Designing a nanobody against the PB1 domain of auxin response factor 2

How does a binder grip a surface that mixes charged side chains, hydrophobic patches and exposed backbone? Covering the greasy parts helps, but each polar group that loses its water needs a new partner. This is the problem posed by the target, the PB1 domain of Arabidopsis thaliana auxin response factor 2.

Target sequence: RSCTKVHKQGIALGRSVDLSKFQNYEELVAELDRLFEFNGELMAPKKDWLIVYTDEENDMMLVGDDPWQEFCCMVRKIFIYTKEE

Starting nanobody: EVQLVESGGGLVQPGGSLRLSCAASGFTSSDDPMYWVRQAPGKGLEWVSEIIVGFNIIKYPQSVRGRFTISRDNAKNTLYLQMNSLRPEDTAVYYCAKDEFDDGDSDDGEASLVRGQGTLVTVSS

Predicted starting complex, target first:
Amino acid sequence: RSCTKVHKQGIALGRSVDLSKFQNYEELVAELDRLFEFNGELMAPKKDWLIVYTDEENDMMLVGDDPWQEFCCMVRKIFIYTKEE
Amino acid sequence: EVQLVESGGGLVQPGGSLRLSCAASGFTSSDDPMYWVRQAPGKGLEWVSEIIVGFNIIKYPQSVRGRFTISRDNAKNTLYLQMNSLRPEDTAVYYCAKDEFDDGDSDDGEASLVRGQGTLVTVSS
């Protein structure tokens, strides 16, 4: 599997990323920050954004909770949402 | 093939209400985002609502929050936009839309936006 779909809350067209290019979550988050023009906010210590993913069973989980290799095998789609209600 | 057909537009006075419909076919995933977007004369596309039915996630920009409501009838595979308290600046062609990704191996790929023909909403005295 070479590409994973990523959606940011709002009108932005979805993007795709090749997870095989990354070795860890920090590299993924840095690329998502660049792609969606977060200007470093996605990497900030006090995040206003949540990064979640869905697996093949459509469960929604936080990115970062599992070992990187297991995440790469499970992920179907990634969503980036604001924490605000 | 994904197909989206909008309807329900028309002429309405400021302060009025209108309900748009979008008949959708050609896809089965309830965990993909669907959108309402609009394009006013001489302007680009503006996002006005987003829904992911399978996760019960609904989002609006501040410009329409409290006035517009997105919903979906799963049995009819139909998306709705209830628009209340309409203003002249809401005048636009409204489209329902969904992202469509290539099946390619391209890194950093950008989806294309599948939308219907649009339905014109005119808010004027």

Every structure and outcome here reflects a computational prediction of the interface, not a laboratory measurement. Residues are numbered sequentially along each chain, without an antibody scheme. Each step mutates the reference, the best binder so far, and is compared with it.

1. In the binder's CDR3 loop, Asp99 hydrogen-bonds to target His7 and the Gly14 backbone, while Asp107 contacts target Asp18 and Lys21. How would predicted affinity compare after Asp99→Glu and Asp107→Pro? It is roughly unchanged, and the reference stays. Glu99 keeps the backbone bond and leans on target Leu13, while Pro107 meets target Cys3. The lost salt bridge to Lys21 seems dispensable, or is offset elsewhere.

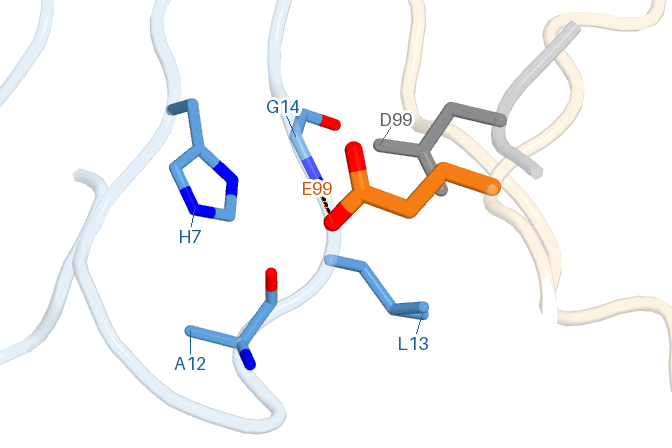
Asp99→Glu near target His7, Ala12, Leu13 and Gly14, with the old side chain gray, the new one orange and target residues blue. The close-ups each come from a single predicted structure, whose polar contacts are dashed; the text follows the consensus of the predictions, so the two can differ.

2. Binder Asp99 and Ala111 both hydrogen-bond to the backbone of target Gly14. Are Asp99→Tyr and Ala111→Val predicted to harm binding? Yes, they are likely harmful, and both are dropped. The variant has no reliable placement, so its contacts cannot be read. Added bulk beside the target backbone is a plausible cause, though either mutation could be responsible.

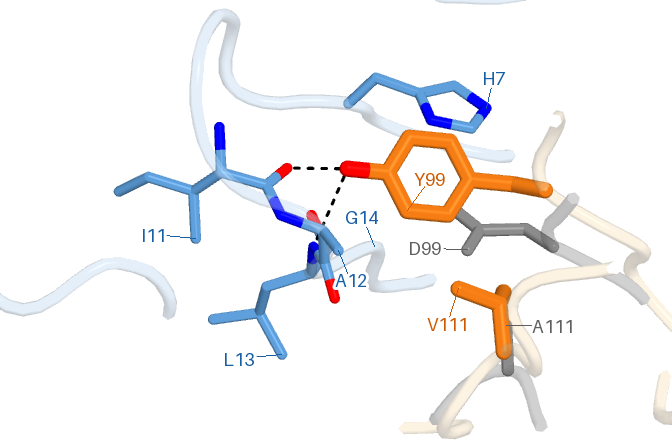
Asp99→Tyr and Ala111→Val near target His7 and Ile11 through Gly14.

3. Binder Tyr35 in CDR1 grazes target His7 and Ala12, and Glu110 rests against target Leu13 and Arg15. Will Tyr35→Ser and Glu110→Asn let the modelled binder engage more strongly? Yes, stronger binding is predicted, and this becomes the reference. Ser35 only brushes Ala12, Asn110 hydrogen-bonds to Arg15, and binder Glu50 replaces Asp99 as the hydrogen-bond partner of His7. Removing the tyrosine ring may allow that rearrangement, but neither mutation is tested alone.

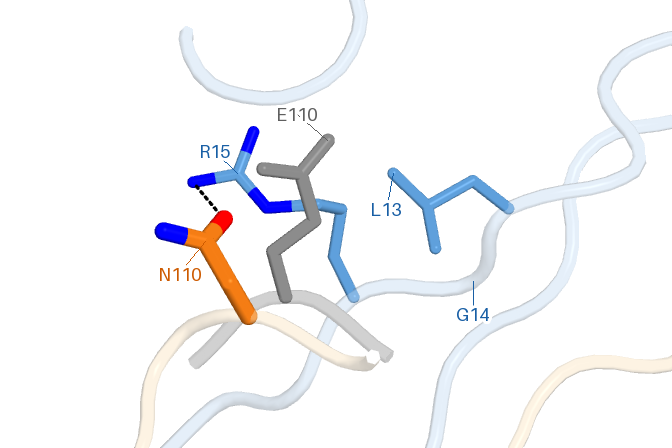
Glu110→Asn near target Leu13, Gly14 and Arg15.

4. Binder Asp99 now lies against target Leu13 and still bonds to the Gly14 backbone. Is the Asp99→Glu variant a weaker or stronger predicted partner? Apparently neither, so Asp stays. Glu99 instead hydrogen-bonds to target His7 and touches Ala12, suggesting that a carboxylate can find either polar partner here.

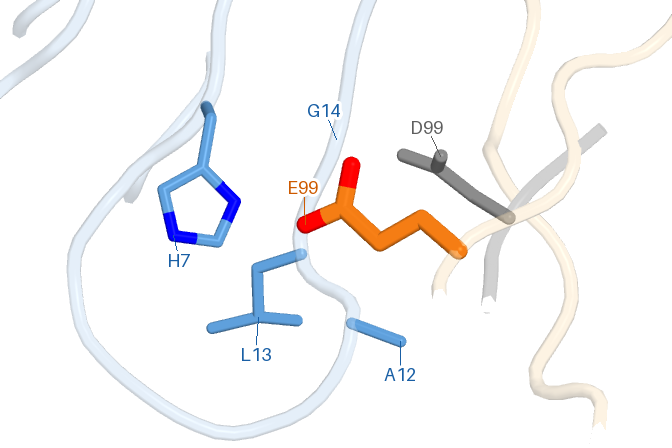
Asp99→Glu near target His7, Ala12, Leu13 and Gly14.

5. Binder Asp99 meets target Leu13 and Gly14, while Ser106 skims target Cys3. Imagine a version differing only by Asp99→Tyr and Ser106→Glu: how would its computed affinity compare? It falls far below that of the reference, which stays. No dependable bound arrangement emerges. Tyr99 is shared with step 2, making it the likelier culprit, although it is never isolated.

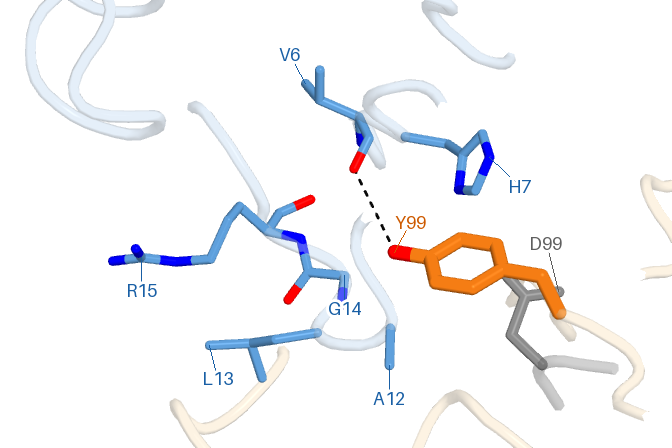
Asp99→Tyr, with the two binders superimposed, near target His7, Leu13, Gly14 and Arg15.

6. Binder Phe101 covers target Lys5, Gly14, Arg15 and Ser16. Asp99 contacts target Leu13 and Gly14, which binder Ala111 just grazes. Are Asp99→Thr, Phe101→Trp and Ala111→Gly expected to hurt binding? Yes, the prediction worsens, and none is kept. Thr99 bonds to the target backbone at Ala12 and Gly111 at Gly14, but Trp101 lies only against Lys5 and Gly14. The lost carboxylate or a poorer ring fit may outweigh the new bonds.

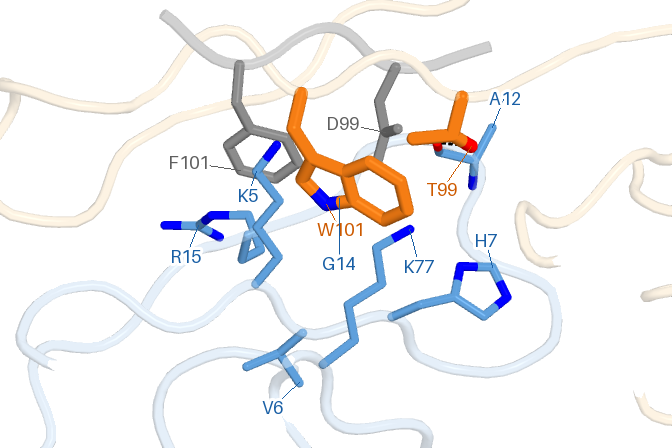
Phe101→Trp and Asp99→Thr near target Lys5, His7, Ala12 and Gly14.

7. Binder Ile52 in CDR2 sits against target Phe79. Will Ile52→Leu strengthen the predicted interaction? Yes, by a large margin, and this becomes the reference. Leu52 touches the same ring, while binder Ser30 gains a hydrogen bond to target Asn58 and binder Asp31 one to target Thr54. Moving the side chain's branch point outward preserves its hydrophobic character and probably lets neighbouring CDR1 settle better.

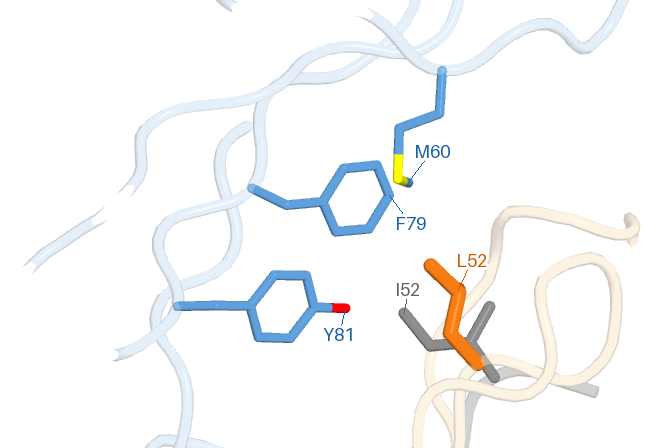
Ile52→Leu near target Met60, Phe79 and Tyr81.

8. Binder Asp31 forms a salt bridge with target Arg76 and contacts Thr54, Lys77 and Phe79. Does Asp31→Glu make a weaker or stronger partner in the model? Weaker, it appears, so Asp stays. Glu31 keeps the Arg76 and Lys77 links but leaves Thr54 and Phe79 for target Asn58, which loses its bond to binder Ser30. With charge unchanged, the extra length is the likely problem.

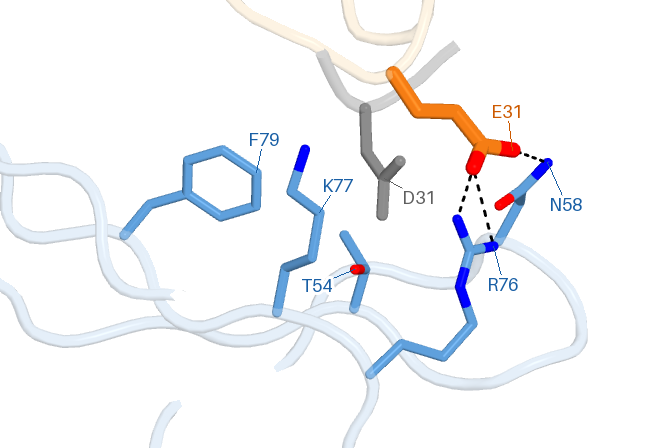
Asp31→Glu near target Thr54, Asn58, Arg76, Lys77 and Phe79.

9. Binder Asp99 still touches target Leu13 and bonds to the Gly14 backbone. With Asp99→Ile as the only difference, how would predicted affinity compare? It is far lower, and the mutation is discarded. Ile99 rests on target His7, the binder shifts, and the CDR1 hydrogen bonds gained in step 7 disappear. A branched hydrocarbon cannot accept hydrogen bonds, which probably makes it a poor substitute here.

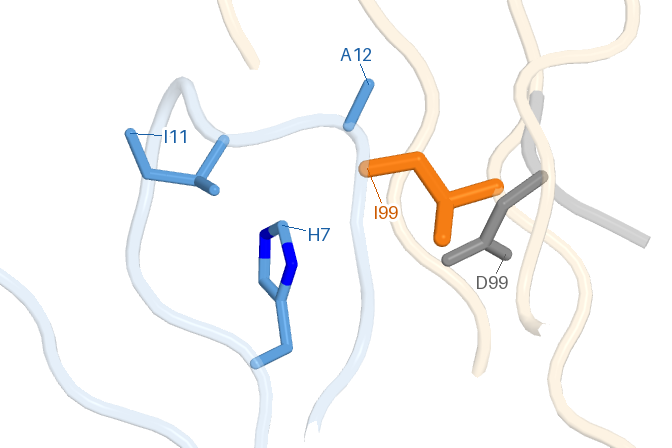
Asp99→Ile, with the two binders superimposed, near target His7, Ile11 and Ala12.

10. Binder Asp32 pairs with target Lys77, Leu52 touches target Phe79, and Ile57 lies against target Met60 and Tyr81. Are Asp32→Tyr, Leu52→Tyr and Ile57→Leu predicted to damage binding? Yes, severely, and the reference stands. The placement is too uncertain for contacts to explain why. Tyr52 may overfill a shape-sensitive spot, but the other mutations could contribute.

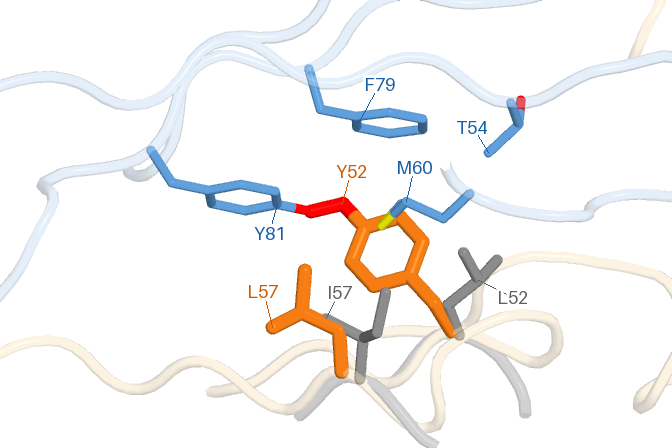
Leu52→Tyr and Ile57→Leu, with the two binders superimposed, near target Thr54, Met60, Phe79 and Tyr81.

11. Binder Asp105 in CDR3 makes no lasting contact with the target. Will Asp105→Gly let the binder engage more strongly in the model? No, about as strongly, so Asp remains. Gly105 finds no steady partner either, which likely explains the indifference, although binder Arg65 gains a bond to the backbone of target Glu85.

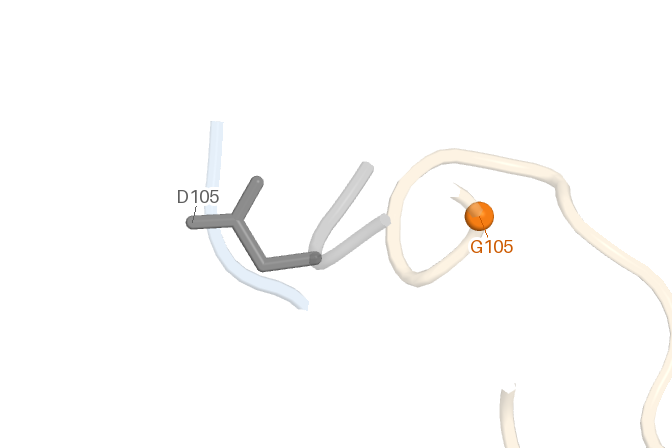
Asp105→Gly, with the two binders superimposed and no target residue near enough to draw.

12. Binder Pro33 touches target His7 and Phe79, Phe55 covers target Thr54, Asn58 and Met60, and Asp107 now only brushes target Cys3. Do Pro33→Val, Phe55→His and Asp107→Pro give a weaker or stronger predicted partner? Stronger, it appears, and all three enter the reference. Val33 keeps the same neighbours, Pro107 meets target Arg1, and His55 hydrogen-bonds to the side chain and backbone of Asn58 while still touching Met60. A polar ring plausibly suits this mixed patch, though the credit cannot be divided. The gain comes despite binder Asp31 and Asp32 releasing target Thr54 and Lys77, respectively.

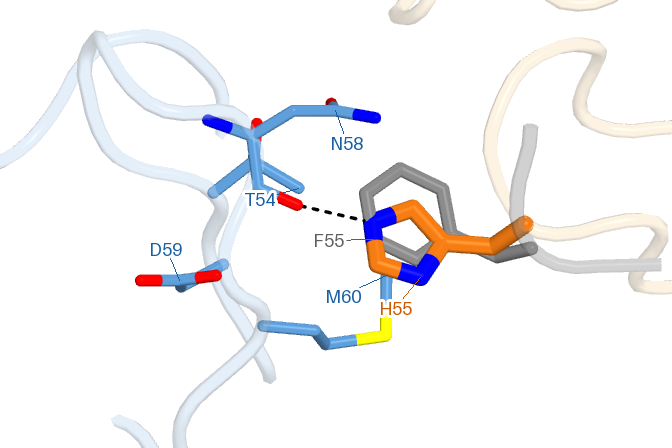
Phe55→His near target Thr54, Asn58, Asp59 and Met60.

13. Binder Lys59 lies along target Gln9 and Tyr81. Asp108 bonds through its backbone to target Arg15 and sits near the like-charged target Glu31. How would computed affinity compare after Lys59→Asp and Asp108→Asn? It is lower, and neither is kept. Asp59 bonds to Gln9 but leaves Tyr81 and approaches target Glu85, while Asn108 makes only glancing contacts. Any relief of repulsion at 108 may be outweighed by new repulsion at 59 and looser CDR3 packing on target Leu13.

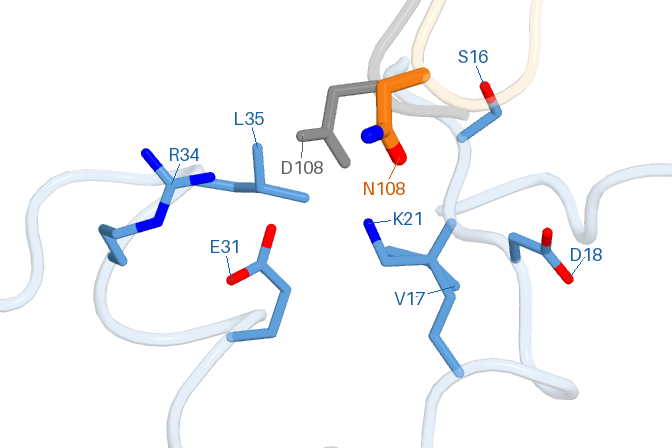
Asp108→Asn near target Ser16, Asp18, Lys21 and Glu31.

14. Binder Ser106 skims target Arg1, Cys3 and Ser16, Pro107 rests on target Arg1, and Asn110 contacts target Leu13 and Arg15. Are Ser106→Gly, Pro107→Glu and Asn110→Glu expected to harm binding? No, they are likely neutral, and the reference is retained. The Gly106 backbone and Glu107 carboxylate both engage target Lys21, but Glu110 merely grazes target Ser16, and binder Gly109 and Ala111 lose hydrogen bonding. The gains and losses seem to cancel.

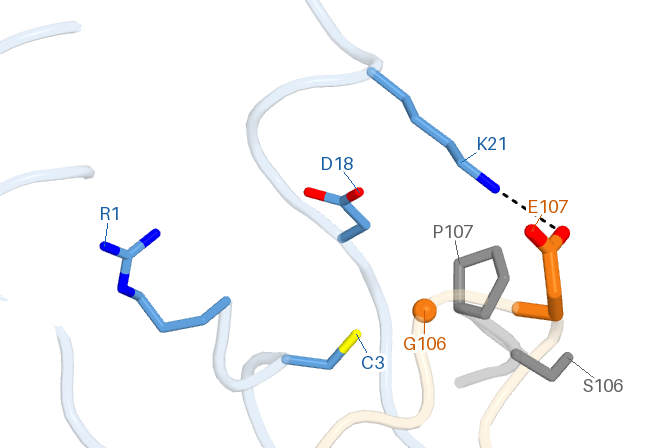
Pro107→Glu and Ser106→Gly near target Arg1, Cys3, Asp18 and Lys21.

The best design overall comes from step 12 and carries Pro33→Val, Tyr35→Ser, Ile52→Leu, Phe55→His, Asp107→Pro and Glu110→Asn. It is predicted to bind far better than the starting nanobody, with a confidently modelled interface.

Final sequence: EVQLVESGGGLVQPGGSLRLSCAASGFTSSDDVMSWVRQAPGKGLEWVSEILVGHNIIKYPQSVRGRFTISRDNAKNTLYLQMNSLRPEDTAVYYCAKDEFDDGDSPDGNASLVRGQGTLVTVSS

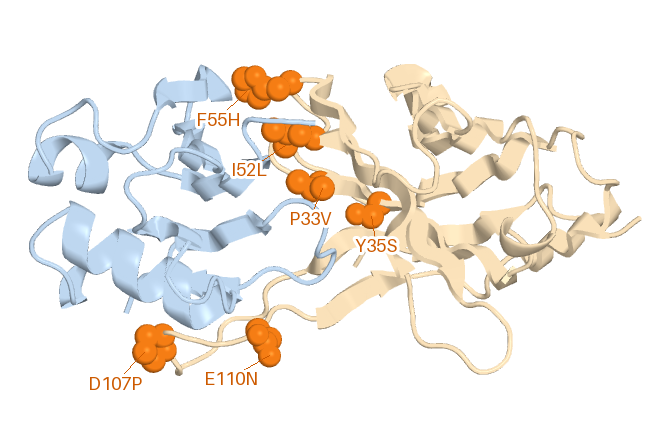
The final complex, with the target pale blue, the binder pale orange and side chains that differ from the start as orange spheres.

What does this target want from a binder? The predictions favor moderately sized hydrophobic side chains over target Met60, Phe79 and Tyr81, supplied by binder Val33, Leu52 and Ile57. Leu52 is the only gain traced to a single mutation. Around that patch they favor polar groups of suitable reach: binder Asp31 at target Arg76, Ser30 and His55 at target Asn58, and Glu50 at target His7.

In CDR3, the predictions favor an acidic side chain at 99, Asp or Glu. The best design also lays Phe101 across target Lys5 and Gly14 through Ser16, bonds Asn110 to target Arg15, and pairs the backbones of Gly109 and Ala111 with target Ser16 and Gly14. Binder positions 105 and 107 appear more forgiving. The predictions argue directly against Ile at 99 and the longer Glu at 31, and, less certainly because the mutations come in groups, against Tyr at 52 or 99, Trp at 101 and Asp at 59.